Substitutions in an antibody Fv against a Flavobacteriaceae STAS/SEC14 domain-containing protein

Target, a STAS/SEC14 domain-containing protein from Flavobacteriaceae (possibly one domain of it): MRDKLTFEFGEVSIFENYIIVVMNEGIIVEPKYNDDLIEMRDTYFYDRPFGYISHRKNSYSVDPKIYFETSKIFNLVAFAIVSVNEINIDNSNLEQKFLKQPIKKFTSLPEAVEWIESLV

Starting Fv, with heavy (H:) and light (L:) chains each numbered sequentially: VH: QVQLVQSGAEVKKPGASVKVSCKGSGYTFKRSFIHWVRQAPGQRLEWIGEINPFLGLTYYNQKFKGRVTLTVDISASTAYMELSSLRSEDTAVYYCARDPGGRPDGLAFDVWGQGTLVTVSS VL: DVVMTQSPLSLPVTPGEPASISCRSSQSLYSEDTYAILNWYLQKPGQSPQLLIYGVSNRFSGVPDRFSGSGSGTDFTLKISRVEAEDVGVYYCMQYNVLPATFGQGTKVEIK

Folding the sequences together gives this model.
């Protein structure tokens, strides 16, 4: 882990080729949080490819417009969803409607990391 | 200043293919998306697809899927659109347009190429 | 696909007169004033389209303040407070919230 950042929406753990995002309980994920993601990308990754791992430990809701904007991040290679909770995995179908990048669901964080690492 | 400069007009027969180039300058080519849009005579603008030059990821309008291929040459700052199995209804002006990406606020297709006329006639 | 319907399709105007162009989408675009990718383009005779308004109401750099955009949901409007001779051409609305991106039929503005 290279760094760990705390935002209004949750925590982001920075690794060499990917990030792990844990959203706070009860947050509403809004498009404005993409600004924070873009600043984090510019600080830690620049023009290097990176993966996004959504580690769904908490319950939260998402404005689906954010995923269209996220899909326009030029060096975001893939989006992994990690949850042992089947309900959180079922909600990921909204992401698939709007993201152009490969997206895959996992119940194991190590497996998600392995998959992301194979794509960066 | 940001520019997109396209290749010249082409005349093709039905069943042939055409490849149109779009050279970008005045910006970091790999950080912006390139879109392709066409306009048949007297018709509305029609979106063909997009390419992320950095990742090579493409998204095509389903109407053209199977006939269109978008590619890039990053070292030449150039995008390409190839349309195969041409028909007379493919006669149109083909445009490339830039989507700057990054901090999206609805800003899209902010710079357009000059257009490339493709005429398909027997 | 999201169908964009413009009205009117032809708009003859007298110089100095206001003009108003309507654009309707077949389904709601996401936000009323934020994050909607509802843009307006002008195609002057013999030219490529040029961006006028993005995100419903934001004027692109260099666009005169006589141009304004508004709307929400399914109904959007481009207004020109005082039409000038240089404003002639075909105006297109476009949505990009849902792929494929789709354009209206165009509204031809001309001096009568």

All structures and binding effects reported here come from computed predictions, not from measurements.

Round 1. Predicted for H:R31N against the starting design, the first reference: worse. H:Arg31 forms salt bridges with target Asp42 and Asp47 and rests against Phe74, despite the nearby positive charge of target Arg41. The variant cannot be placed reliably, so its contacts are unknown, but losing the salt bridges is a likely cost. Arginine stays.

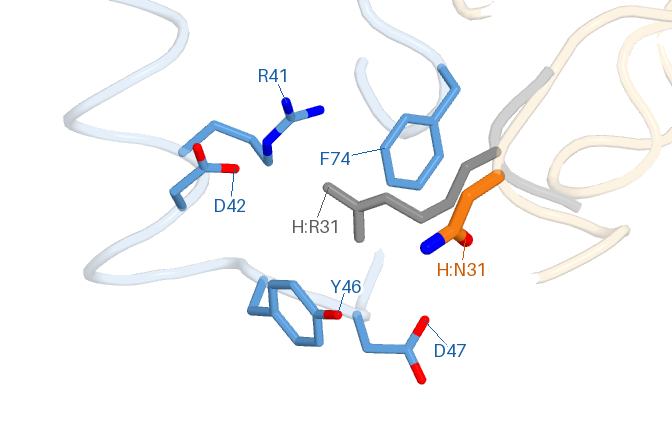
H:R31N, with the old side chain in gray, the new one in orange, and target Arg41, Asp42, Tyr46, Asp47 and Phe74 in blue. Throughout, dashed lines are the polar contacts of just the one model drawn; some don't hold up in repeat predictions, and the text doesn't count them.

Round 2. Computed against the reference, L:D33N is positive for binding. L:Asp33 has no persistent target contact, whereas asparagine lies against target Ile66. Elsewhere, H:Tyr59 meets target Lys100, H:Pro104 meets target Asp35, and L:Ser31 hydrogen-bonds to target Asp63. Removing a negative charge near target Glu30 and Asp63 may let CDR-L1 settle closer. This becomes the reference.

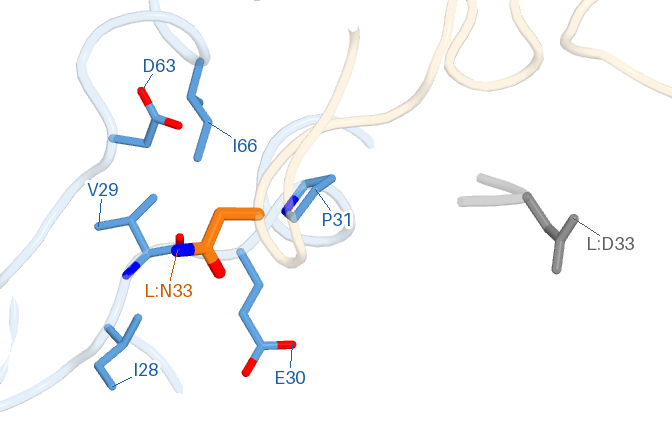
L:D33N near target Glu30, Asp63 and Ile66, with the old binder laid onto the new pose.

Round 3. The call for H:L55I: predicted binding is up. In CDR-H2, H:Leu55 sits against target Phe74 and Val77, while isoleucine only grazes them, along with Leu76 and Gln101. H:Arg31 gains contact with target Tyr46, including a hydrogen bond to its backbone, and H:Leu57 reaches target Lys100. H:Lys30 loses its packing and salt bridge with target Asp47. The benefit seems to come from rearranged neighbours, and the substitution is carried forward.

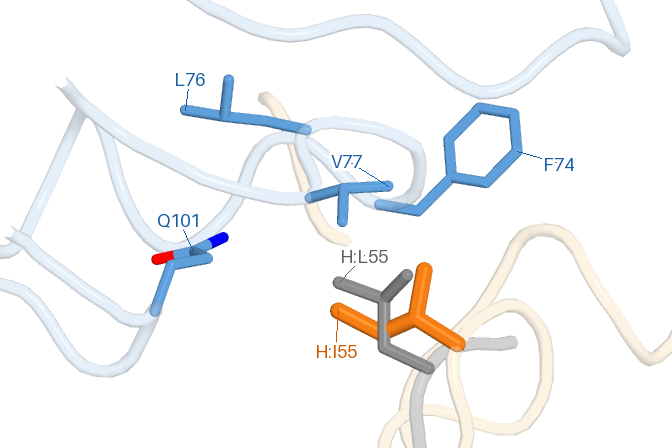
H:L55I with target Phe74, Leu76, Val77 and Gln101.

Round 4. Predicted for H:I34M against the reference: about equivalent. Neither side chain at this CDR-H1 position keeps contact with the target, which is consistent with a tolerated hydrophobic swap outside the interface. The reference keeps isoleucine.

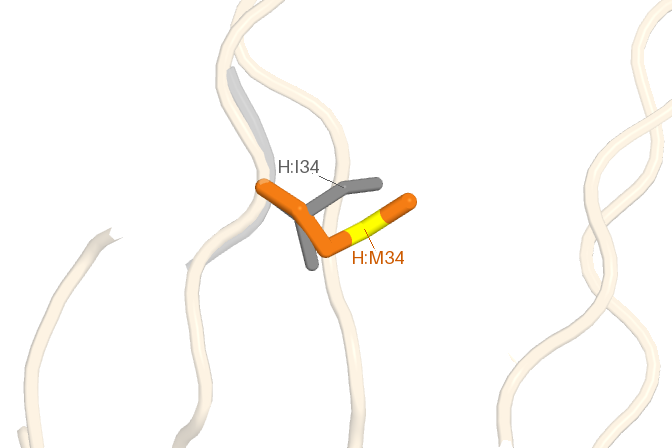
H:I34M, with no target residue close enough to draw.

Round 5. Computed against the reference, L:Y96G is roughly flat for binding. L:Tyr96 in CDR-L3 leans on target Phe68, which glycine scarcely reaches, and the backbone hydrogen bond between L:Tyr35 and target Glu69 also disappears. The contacts do not explain why these losses cost so little. Tyrosine is retained.

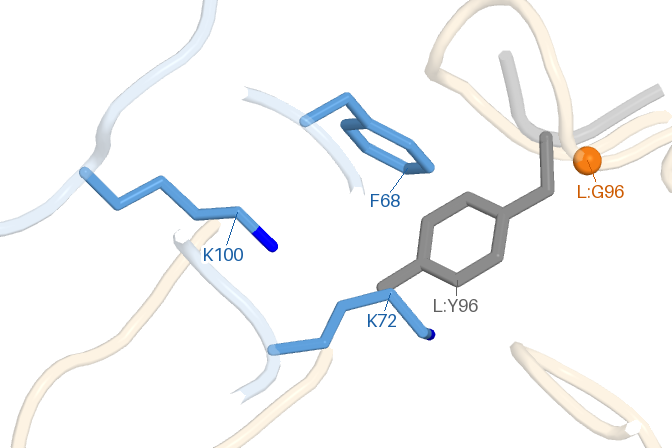
L:Y96G with target Phe68, Lys72 and Lys100.

Round 6. The call for L:Y35P: predicted binding is sharply down. L:Tyr35 in CDR-L1 covers target Pro31 and makes a backbone hydrogen bond to Glu69. Proline only brushes Pro31 and loses that bond, while neighbouring L:Thr34 comes away from target Lys65 and Ile66. With its constrained backbone and no amide hydrogen, proline probably distorts the loop as well as removing the aromatic ring. It is dropped.

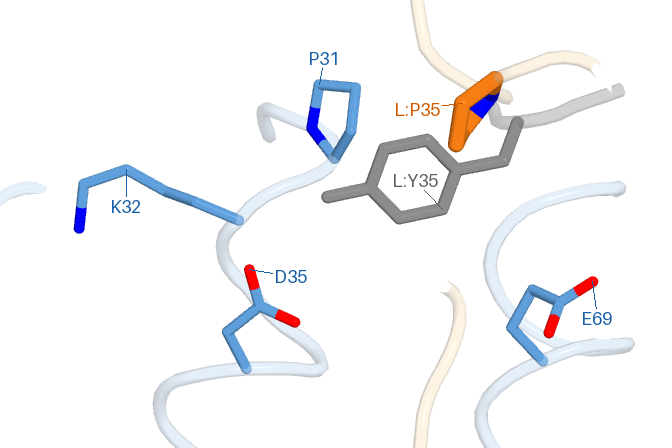
L:Y35P with target Pro31, Lys32, Asp35 and Glu69.

Round 7. Predicted for H:F54M against the reference: about equivalent. H:Phe54 in CDR-H2 spans target loop residues Asp47, Arg48, Pro49, Phe74 and Asn75, and methionine keeps all but Pro49. H:Lys30 regains target Asp47, hydrogen-bonding to its backbone, and H:Pro104 reaches target Ile38. A long, flexible side chain appears able to stand in for the ring. The reference is unchanged.

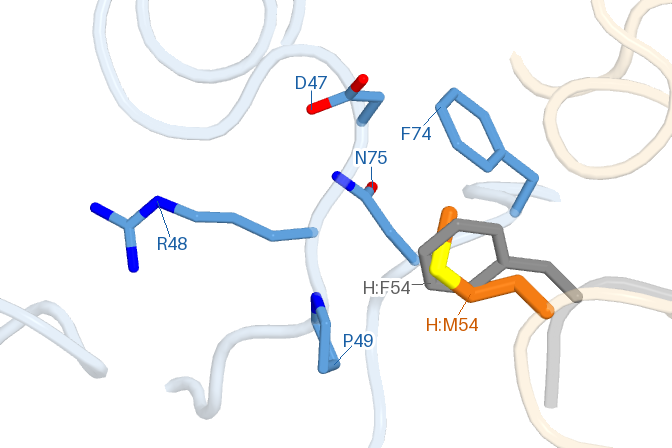
H:F54M with target Asp47, Arg48, Pro49, Phe74 and Asn75.

Round 8. Computed against the reference, H:P100L is positive for binding. Neither residue at this CDR-H3 position holds a target contact. However, target Lys72, on a helix, gains a salt bridge with H:Glu50, packing from H:Leu107 and a hydrogen bond from L:Tyr96. Replacing proline plausibly frees the loop so that both chains can close around the lysine. The variant becomes the reference.

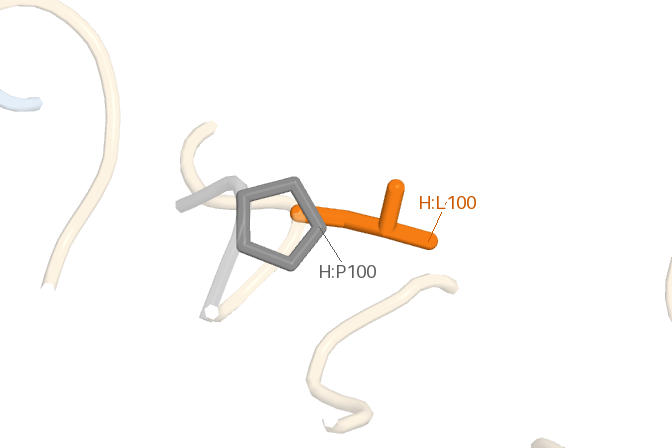
H:P100L, with no target residue near enough to show.

Round 9. The call for L:T34L: predicted binding is down. L:Thr34 fits against target Asp63, Lys65 and Ile66, and leucine gives up Asp63. Also lost are the H:Glu50 salt bridge to target Lys100, L:Tyr35 packing against target Glu69, and L:Ile37 contact with target Phe68. The larger side chain may push CDR-L1 out of position. Threonine stays.

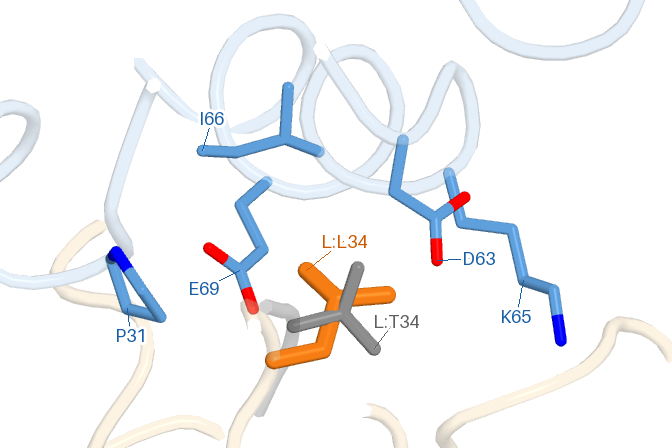
L:T34L with target Pro31, Asp63, Lys65, Ile66 and Glu69.

Round 10. Predicted for H:N52W against the reference: far worse. H:Asn52 in CDR-H2 hydrogen-bonds to the backbone of target Phe74. The variant yields no dependable bound arrangement, so its contacts cannot be read. An indole ring is probably too bulky where a small amide approaches the target's main chain. Asparagine is kept.

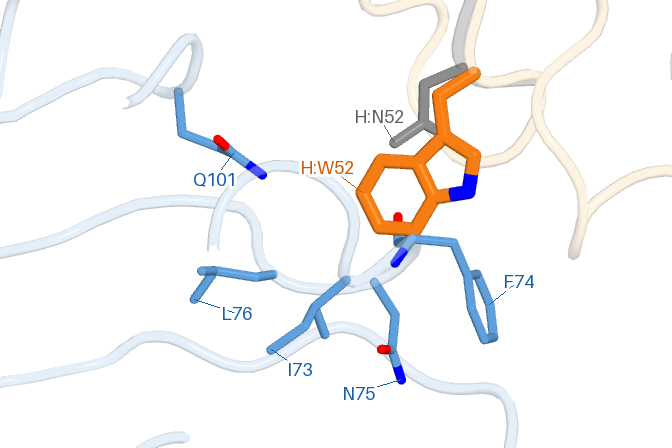
H:N52W laid onto the earlier design's pose, with target Ile73, Phe74, Asn75, Leu76 and Gln101.

Round 11. Computed against the reference, L:N33D, which reverses round 2, is negative for binding. Asparagine now only skims target Ile28, Val29, Pro31 and Ile66. Aspartate does likewise but also approaches the acidic Glu30 and Asp63. L:Thr34 loses target Lys65 and L:Tyr35 loses its backbone bond to target Glu69, although H:Arg31 gains a salt bridge to target Asp47. Charge repulsion would account for both rounds. Asparagine remains.

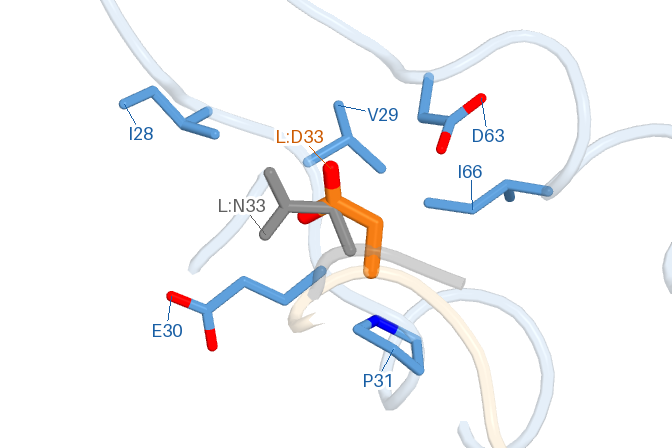
L:N33D with target Ile28, Val29, Glu30, Pro31, Asp63 and Ile66.

Round 12. The call for L:L29F: predicted binding is up. This CDR-L1 position has no lasting target contact before or after. H:Arg31 gains the salt bridge to target Asp47, while H:Glu50 loses the one to target Lys100. That trade does not clearly explain the gain, though the ring may support the loop from within. Phenylalanine joins the reference.

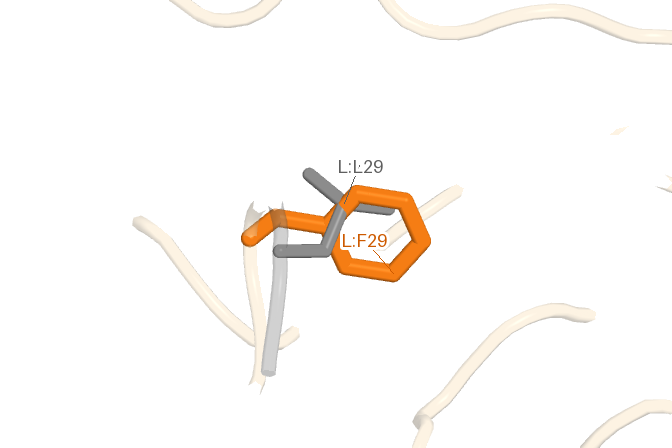
L:L29F, with no target residue within drawing range.

Round 13. Predicted for H:F54I against the reference: worse. Isoleucine keeps the ring's contacts with target Phe74 and Asn75 but loses Asp47, Arg48 and Pro49. H:Arg31 also loses its hydrogen bond to the backbone of target Tyr46. Since methionine is tolerated, the position seems to need reach as well as hydrophobicity. Phenylalanine stays.

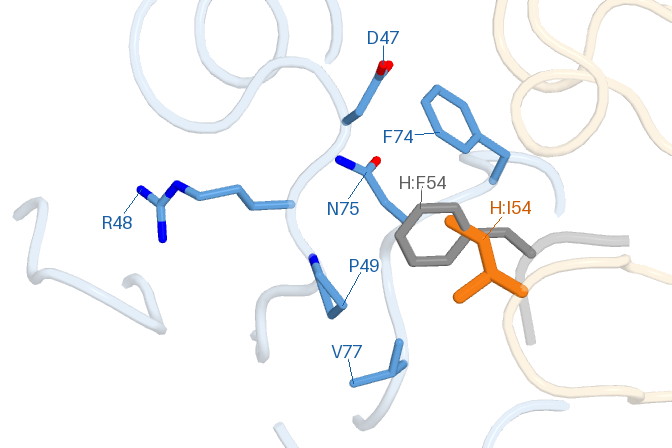
H:F54I with target Asp47, Arg48, Pro49, Phe74 and Asn75.

Round 14. Computed against the reference, L:T34V is essentially flat for binding. Valine preserves threonine's contacts with target Lys65 and Ile66 and adds Asp63. Set beside the leucine result, this suggests that a compact, beta-branched shape matters more than the hydroxyl. The reference keeps threonine.

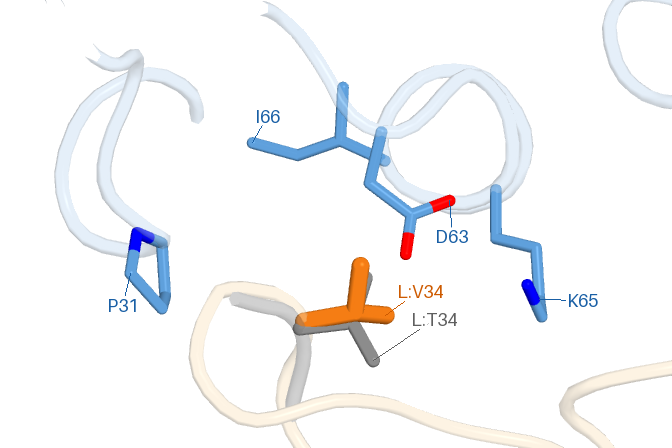
L:T34V with target Pro31, Asp63, Lys65 and Ile66.

Round 15. The call for H:Y59H: predicted binding is far down. Both rings at this CDR-H2 position contact target Lys100, but with histidine, H:Phe54 loses target Arg48 and L:Tyr35 loses a hydrogen bond to target Asp35. Tyrosine's larger, electron-rich ring may suit the lysine better, although the contacts hardly explain so large a drop. The substitution is discarded.

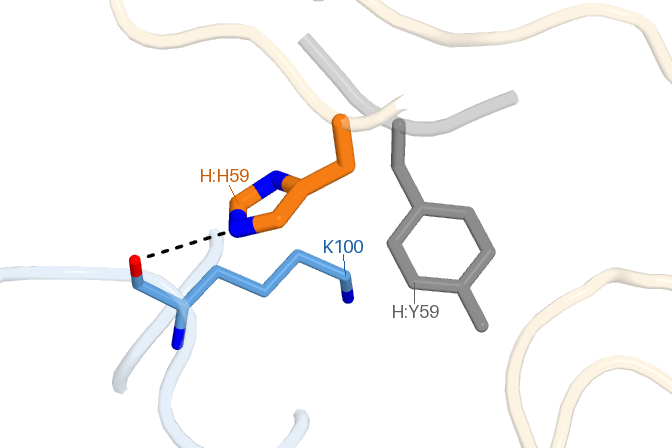
H:Y59H with target Lys100.

Round 16. Predicted for H:R31D against the reference: far worse. H:Arg31 pairs with target Asp42 and Asp47, bonds to the Tyr46 backbone and lies along Tyr46 and Phe74. Aspartate keeps only Phe74 and puts a negative charge beside Asp47. Together with round 1, this suggests that removing the positive charge hurts and reversing it hurts more. Arginine is retained.

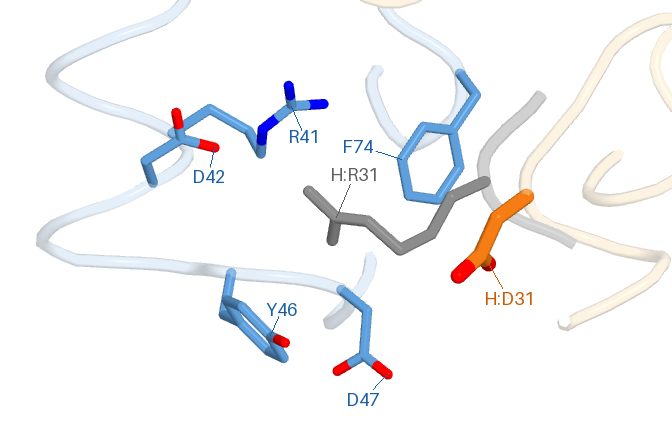
H:R31D with target Arg41, Asp42, Tyr46, Asp47 and Phe74.

Round 17. Computed against the reference, H:L107V is negative for binding. Leucine and valine at this CDR-H3 position both touch target Lys72, so the contacts leave the difference unexplained. The shorter valine may cover less of the lysine's aliphatic stem. Leucine stays.

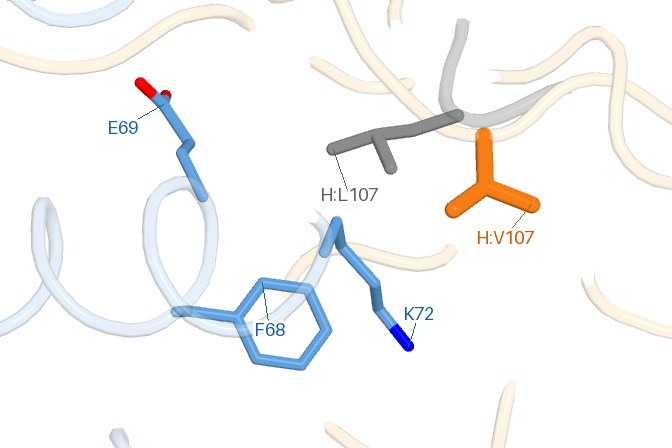
H:L107V with target Phe68, Glu69 and Lys72.

The best design overall is the reference set in round 12, carrying H:L55I + H:P100L + L:L29F + L:D33N. It is predicted to bind far better than the starting Fv, and its interface is modelled with confidence.

Final sequence: VH: QVQLVQSGAEVKKPGASVKVSCKGSGYTFKRSFIHWVRQAPGQRLEWIGEINPFIGLTYYNQKFKGRVTLTVDISASTAYMELSSLRSEDTAVYYCARDLGGRPDGLAFDVWGQGTLVTVSS VL: DVVMTQSPLSLPVTPGEPASISCRSSQSFYSENTYAILNWYLQKPGQSPQLLIYGVSNRFSGVPDRFSGSGSGTDFTLKISRVEAEDVGVYYCMQYNVLPATFGQGTKVEIK

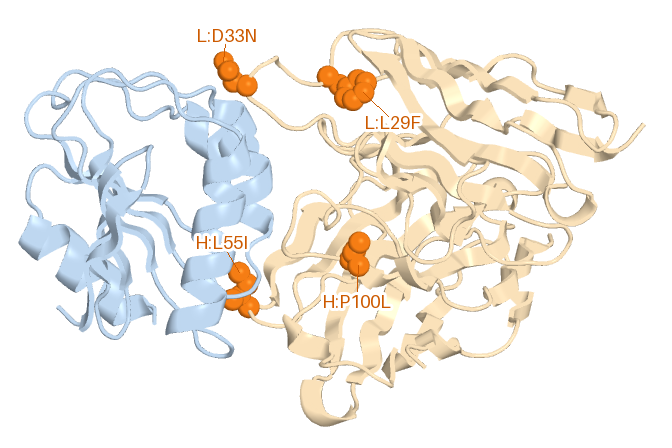
The final complex, with the target in pale blue, the binder in pale orange, and side chains that differ from the start as orange spheres.

On the heavy chain, the predictions favor arginine at H:31 facing target Asp42 and Asp47, a small amide at H:52 for the target Phe74 backbone, and tyrosine at H:59 against target Lys100. They call for a far-reaching hydrophobic side chain at H:54, either phenylalanine or methionine, to span the target loops around Asp47 and Phe74. Leucine is preferred to valine at H:107, where it surrounds target Lys72 together with H:Glu50 and L:Tyr96. The tolerance for glycine at L:96 is seen only before that arrangement forms.

On the light chain, the predictions favor neutral asparagine at L:33, compact threonine or valine at L:34 against target Lys65 and Ile66, and tyrosine at L:35 over target Pro31, Asp35 and Glu69. They also favor H:Ile55, H:Leu100 and L:Phe29, which make little or no target contact and probably help by positioning the residues that do.

The changes to avoid, by these predictions, are aspartate at H:31 or L:33, loss of the positive charge at H:31, added bulk at H:52 or L:34, proline at L:35, histidine at H:59, and shorter, beta-branched side chains at H:54 or H:107.